Biochemist: How does a small protein grip a helical surface where greasy side chains lie among hydroxyls and charges? That is the problem posed by this site on the OPA3-like protein from Mytilus, and the starting point is an 81-residue minibinder.

The target sequence is: MVLPIVKLVTLLIRQFSRPVVHRLTVSASRHPKFRSVIVLIAQKYHLMDFSTPAEPLSTDEAMNLGTKLLGEALVYGVSASFLLYEYNRSLKNERTKKEKRKYEIGKLQKEIQEHGLIIEDLKRQMFELQVKNLTLEINSWSSLKSTQCSILKN

The starting binder is: EEEEEEEELEEILEALETFERFMKAGFEAFKSFLIFLALSDPNMTPEDMEDWEEVLEEIDELYEEMDGKLEGFMEAVRAAL

Structural biologist: Every structure and outcome here is computed rather than measured. Each variant makes changes to the best binder so far, the template, and is compared with it.

Biochemist: Do Glu58 to Asp and Met66 to Leu make the binder stickier?

Structural biologist: No, it is predicted to be about equally sticky. Both sit on the binder's second helix. The shorter Asp58 keeps hydrogen bonds to target Ser27 and His31 but loses the salt bridge to Arg30. Leu66 still meets target Phe16 but gives up Pro19 and Val20. Those lost contacts appear dispensable, and the starting design remains the template.

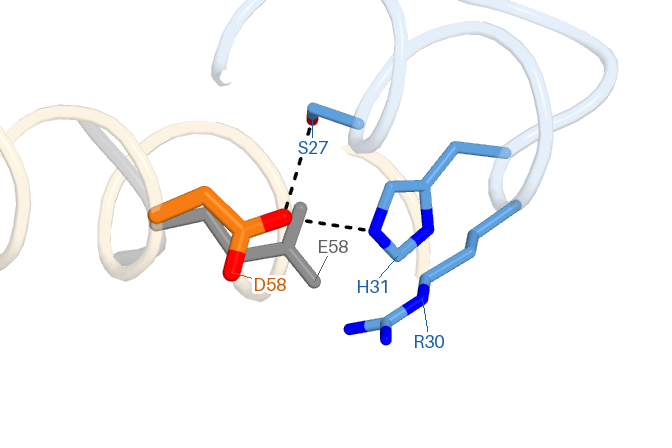
Glu58 to Asp beside target Ser27, Arg30 and His31, with the old side chain gray, the new one orange and target residues blue. Only one of the repeated predictions is pictured each time, with dashes for its possible hydrogen bonds; a bond that most other predictions lack is treated as absent in the text.

Biochemist: Do Phe19 to Tyr and Phe22 to His reduce affinity?

Structural biologist: No, they raise predicted affinity greatly, and both enter the template. On the first helix, Tyr19 keeps the ring's contacts with target Leu12, Phe16, Val78 and Phe82 and adds a hydrogen bond to Ser79. His22 still lies against target Ser81, Phe82 and Tyr85, and now hydrogen-bonds to Ser81. Polar rings probably suit this patch by pairing with its serines while covering its greasy surface, though I cannot divide the credit.

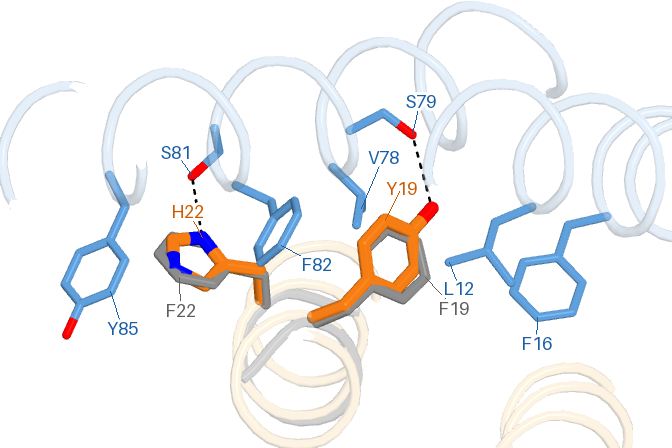
Phe19 to Tyr and Phe22 to His among target Leu12, Phe16, Val78, Ser79, Ser81, Phe82 and Tyr85.

Biochemist: After Asp51 to Thr and Val55 to Asn, does binding go down?

Structural biologist: Yes, predicted binding falls sharply. In the template's second helix, Asp51 hydrogen-bonds to target His31, while Val55 rests against target His31 and Phe34. The variant has no reliable bound arrangement, so its contacts are unknown. Losing the carboxylate could hurt, as could putting a polar amide in a nonpolar spot.

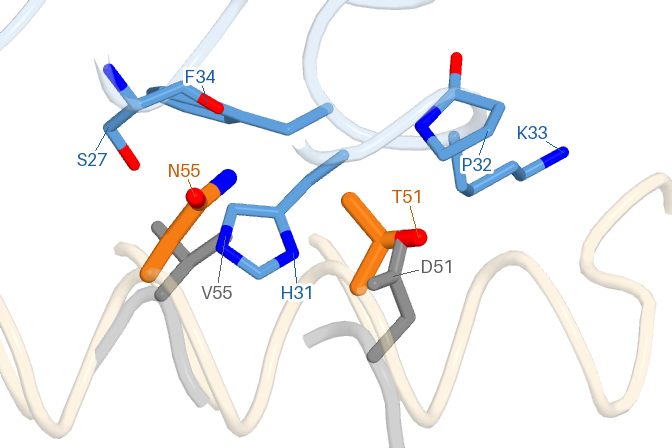
Val55 to Asn and Asp51 to Thr, overlaid on the template's pose near target His31, Lys33 and Phe34.

Biochemist: Would you call Leu37 to Phe with Glu65 to Arg beneficial, detrimental or neutral?

Structural biologist: Neutral in the prediction, so neither is kept. On the first helix, Phe37 settles against target Val37, which leucine only grazes. On the second, Arg65 replaces a salt bridge to target Arg23 with a nearby like charge. Better packing may offset repulsion, or both effects may be small.

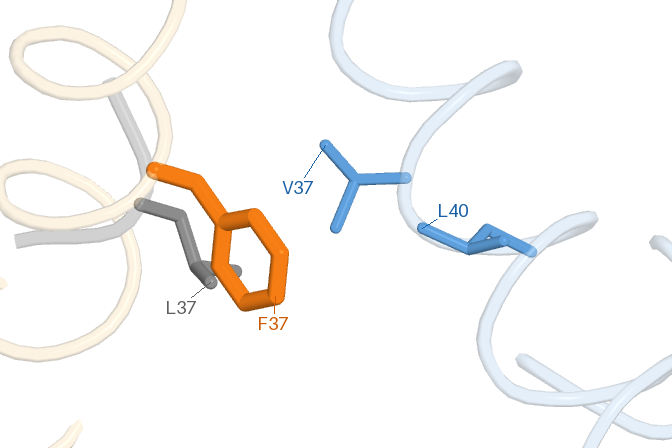
Leu37 to Phe beside target Val37 and Leu40.

Biochemist: Is combining Tyr19 to Arg, Asp48 to Val and Glu58 to Arg deleterious?

Structural biologist: Yes, it is predicted to be severely deleterious, with no dependable placement on the target. The template has Tyr19 in a largely hydrophobic patch, Asp48 against target Lys33, and Glu58 paired with target Arg30. Burying one arginine and placing another beside a positive residue are both plausible costs.

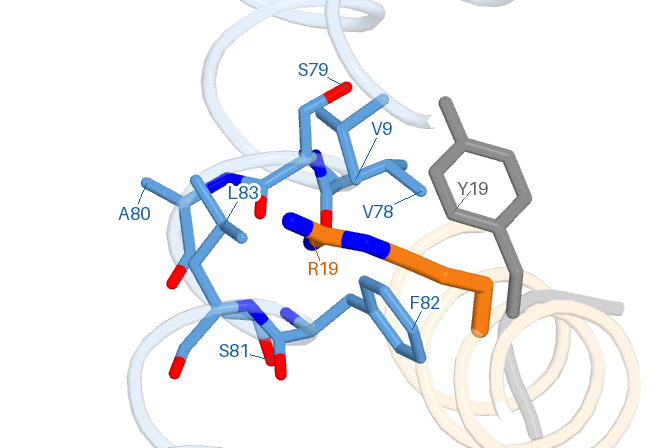
Tyr19 to Arg, superimposed on the template's pose near target Val78, Ser79 and Phe82.

Biochemist: True or false: Glu8 to Met with Ala15 to Trp alters binding very little.

Structural biologist: False; modelled binding improves, and both first-helix changes join the template. Glu8 has no stable partner, whereas Met8 brushes target Pro4. Ala15 touches only target Phe82, while Trp15 also reaches target Pro4, Ile5, Leu8 and Glu86. Elsewhere, binder Asp48 gains a salt bridge to target Lys33 as binder Met44 loses touch with it. Added nonpolar coverage may help, but neither change is tested alone.

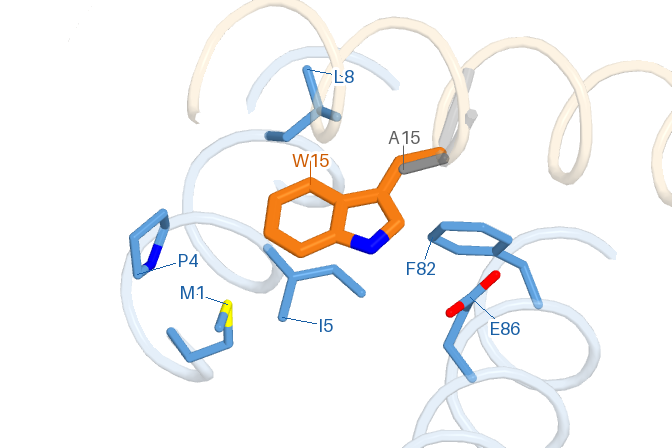
Ala15 to Trp among target Pro4, Ile5, Leu8, Phe82 and Glu86.

Biochemist: Is the binder stickier with Glu54 to Ser and Leu62 to Gln?

Structural biologist: No, it is expected to be far less sticky. Along the template's second helix, Glu54 leans on target His31, and Leu62 on target Val20 and Arg23. The new side chains cannot be placed with confidence, but serine may be too short, or glutamine too polar, to preserve that packing.

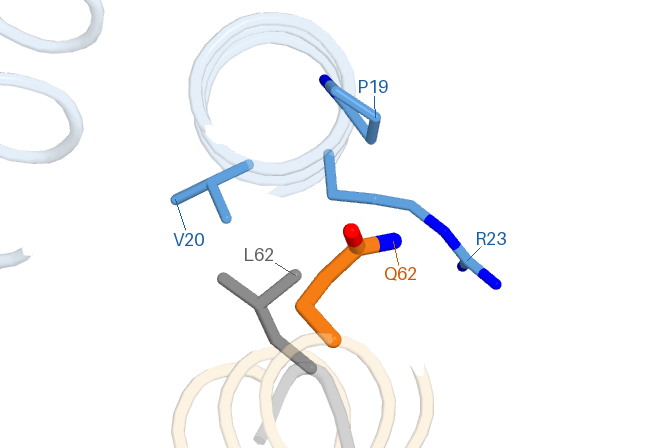
Leu62 to Gln beside target Pro19, Val20 and Arg23.

Biochemist: Do Tyr19 to Ile and Trp52 to Gln lower affinity?

Structural biologist: Yes, computed affinity drops steeply, and no convincing complex emerges. Isoleucine lacks Tyr19's ring and its hydroxyl for target Ser79. Glutamine lacks the broad face that Trp52, on the second helix, lays against target Lys33, Phe34 and Val37. Either loss might be responsible.

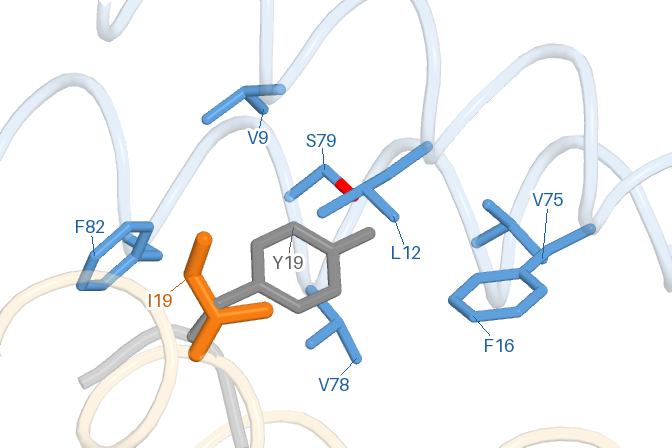
Tyr19 to Ile among target Leu12, Phe16, Val78, Ser79 and Phe82.

Biochemist: With Tyr19 to Glu and Asp51 to Glu, does binding go down?

Structural biologist: Yes, predicted binding goes down a long way, leaving the bound geometry uncertain. Glu19 would bring a charge into tyrosine's greasy surroundings, which is probably costly. Glu51 keeps aspartate's charge, but its extra length could upset the hydrogen bond to target His31.

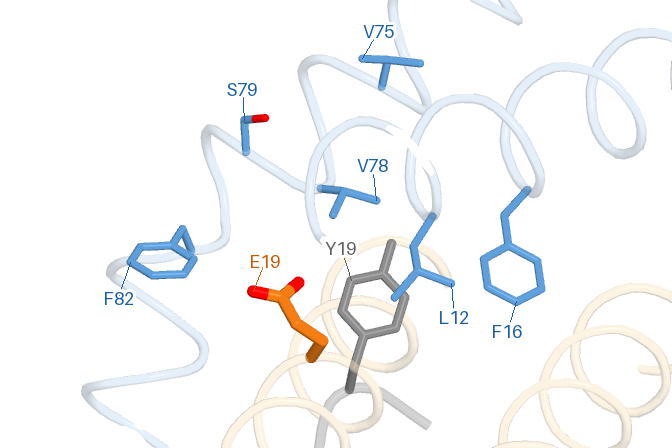
Tyr19 to Glu among target Leu12, Phe16, Val78, Ser79 and Phe82.

Biochemist: Choose a label for Trp52 to Tyr, Glu58 to Leu and Glu65 to Lys: beneficial, detrimental or neutral.

Structural biologist: Strongly detrimental, by prediction, with no trustworthy pose to inspect. Tyr52 offers a smaller ring to target Phe34, Leu58 cannot hydrogen-bond to target Ser27 or His31, and Lys65 reverses the charge facing target Arg23. Since an earlier variant tolerates arginine at binder position 65, I suspect the other two changes more.

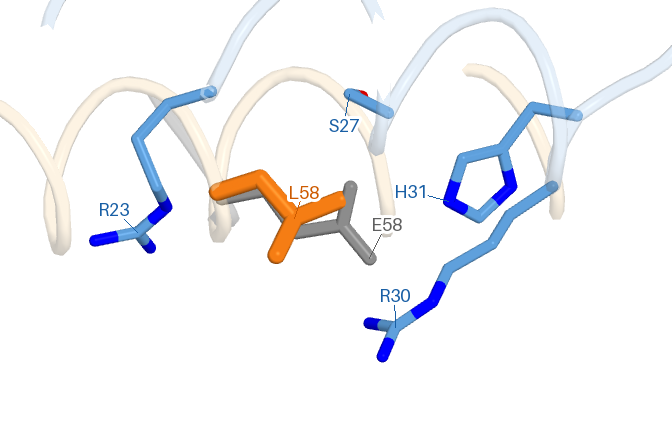
Glu58 to Leu, overlaid on the template's pose near target Arg23, Ser27, Arg30 and His31.

Biochemist: Are Ile12 to Leu and Phe30 to Lys deleterious to binding?

Structural biologist: Yes, heavily so in the model. On the template's first helix, Ile12 only skims target Leu8, while Phe30 nestles against target Leu24, Leu70 and Leu74. The variant's contacts are unresolved, but putting a charge among leucines seems a likelier cause than the conservative swap.

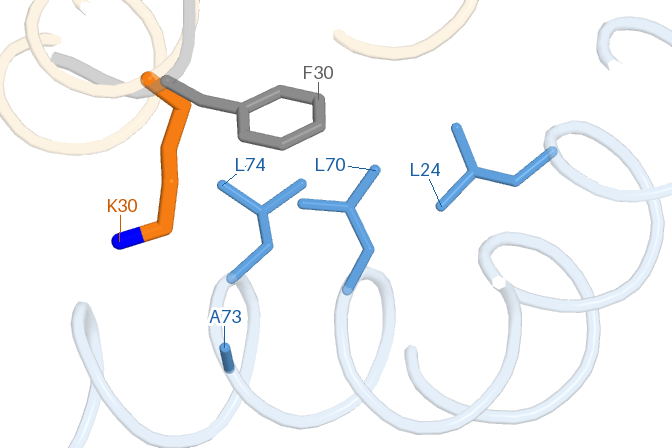
Phe30 to Lys among target Leu24, Leu70, Ala73 and Leu74.

Biochemist: True or false: Glu1 to Ser, Glu14 to Asp and Met66 to Leu together make little difference.

Structural biologist: False; predicted binding improves, and all three enter the template. The binder's first residue has no lasting contact either way. On the first helix, Asp14 forms a salt bridge to target Arg89 that Glu14 lacks, although it also approaches the negative target Glu86. Leu66 again retains only target Phe16. The bridge is a possible contributor, but its effect is not isolated.

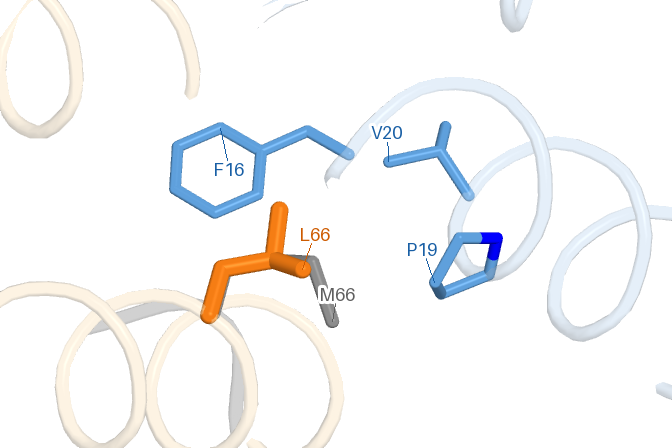
Met66 to Leu beside target Phe16, Pro19 and Val20.

Biochemist: Do Trp15 to Ala and Glu58 to Asp make it stickier?

Structural biologist: No, it is modelled as about equally sticky, so the template stands. Ala15 keeps only target Phe82, and Asp58 holds target Ser27 while losing Arg30 and His31. Binder Met23 gains target Val78, but the contacts do not really explain why so much loss is tolerated. That cautions against crediting tryptophan alone for the earlier gain.

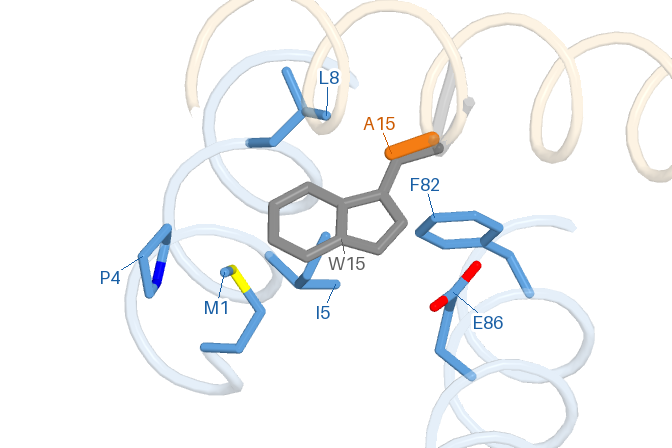
Trp15 to Ala among target Pro4, Ile5, Leu8, Phe82 and Glu86.

Biochemist: Do Leu16 to Ile and Leu66 to Pro reduce affinity?

Structural biologist: Yes, they reduce predicted affinity. On the first helix, Ile16 scarcely reaches target Leu8, against which leucine sits well. Pro66 still contacts target Phe16, but binder Glu61 loses its salt bridge to target Arg23. Proline lacks a backbone amide hydrogen and may distort the second helix, and the looser packing could contribute too.

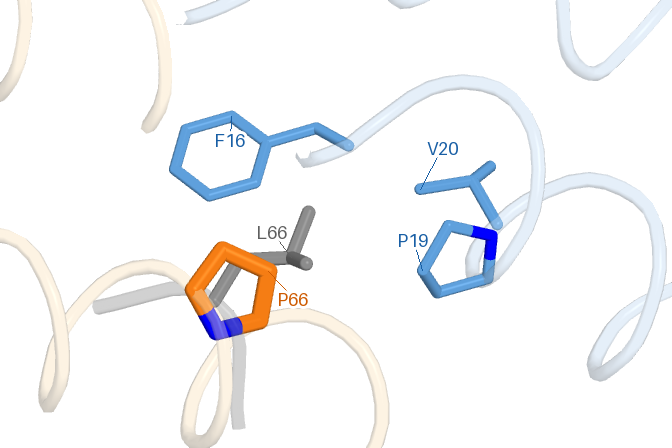
Leu66 to Pro beside target Phe16, Pro19 and Val20.

Biochemist: After Asp14 to Tyr, Tyr19 to Ala and His22 to Lys, does binding fall?

Structural biologist: Yes, computed binding falls drastically, and the binder has no clear seat on the target. The changes remove the acid paired with target Arg89 and the rings bonded to target Ser79 and Ser81. Stripping those rings from around target Phe82 is a plausible cause.

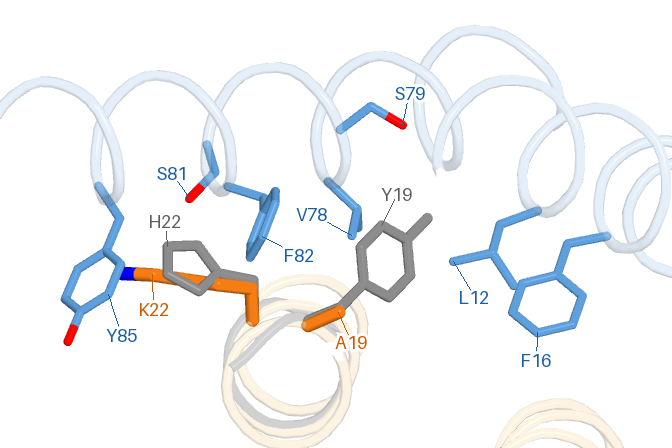
His22 to Lys and Tyr19 to Ala among target Phe16, Ser79, Ser81, Phe82 and Tyr85.

Biochemist: Which label fits Asp14 to Ser with Leu16 to Met: beneficial, detrimental or neutral?

Structural biologist: Neutral, as modelled, and neither is carried forward. Met16 preserves leucine's contact with target Leu8. Ser14 only brushes target Arg89, giving up the salt bridge but also the like charge near target Glu86. Those effects may cancel, or the bridge may matter little.

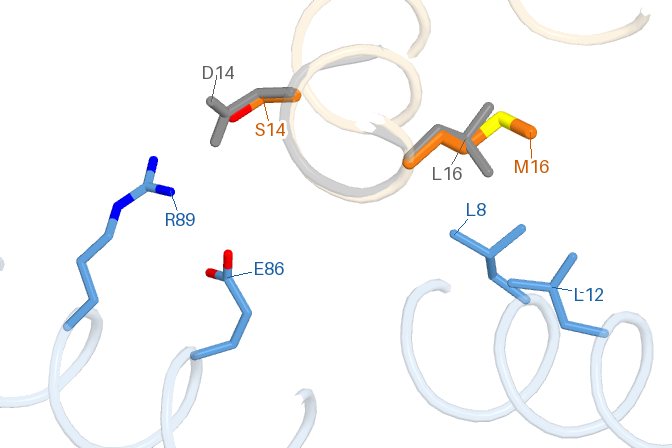
Leu16 to Met and Asp14 to Ser near target Leu8, Leu12, Glu86 and Arg89.

Biochemist: Which design comes out best overall?

Structural biologist: The one carrying Glu1 to Ser, Glu8 to Met, Glu14 to Asp, Ala15 to Trp, Phe19 to Tyr, Phe22 to His and Met66 to Leu. It is predicted to bind far better than the start, with a confidently modelled interface.

Its sequence is: SEEEEEEMLEEILDWLETYERHMKAGFEAFKSFLIFLALSDPNMTPEDMEDWEEVLEEIDELYEELDGKLEGFMEAVRAAL

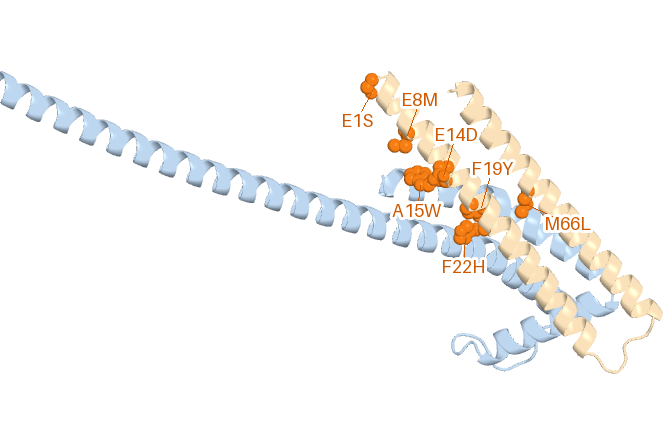
The whole final complex, with the target pale blue, the binder pale orange and side chains that differ from the start as orange spheres.

Biochemist: So what does this target want from a binder?

Structural biologist: The predictions favor rings that both pack and hydrogen-bond: binder Tyr19 and His22, facing target Ser79 and Ser81 beside Phe82. They also favor keeping the binder's hydrophobic Phe30, Trp52, Val55 and Leu62, with hydrogen-bond acceptors at binder positions 51 and 58 near target His31 and Ser27. These preferences are inferred from grouped changes.

There appears to be latitude at binder positions 14, 15, 37 and 65, while 58 accepts either acid, and 16 and 66 accept leucine or methionine. The predictions argue against charged or strongly polar replacements in the greasy patches, proline in the second helix, and giving up the ring at binder position 19.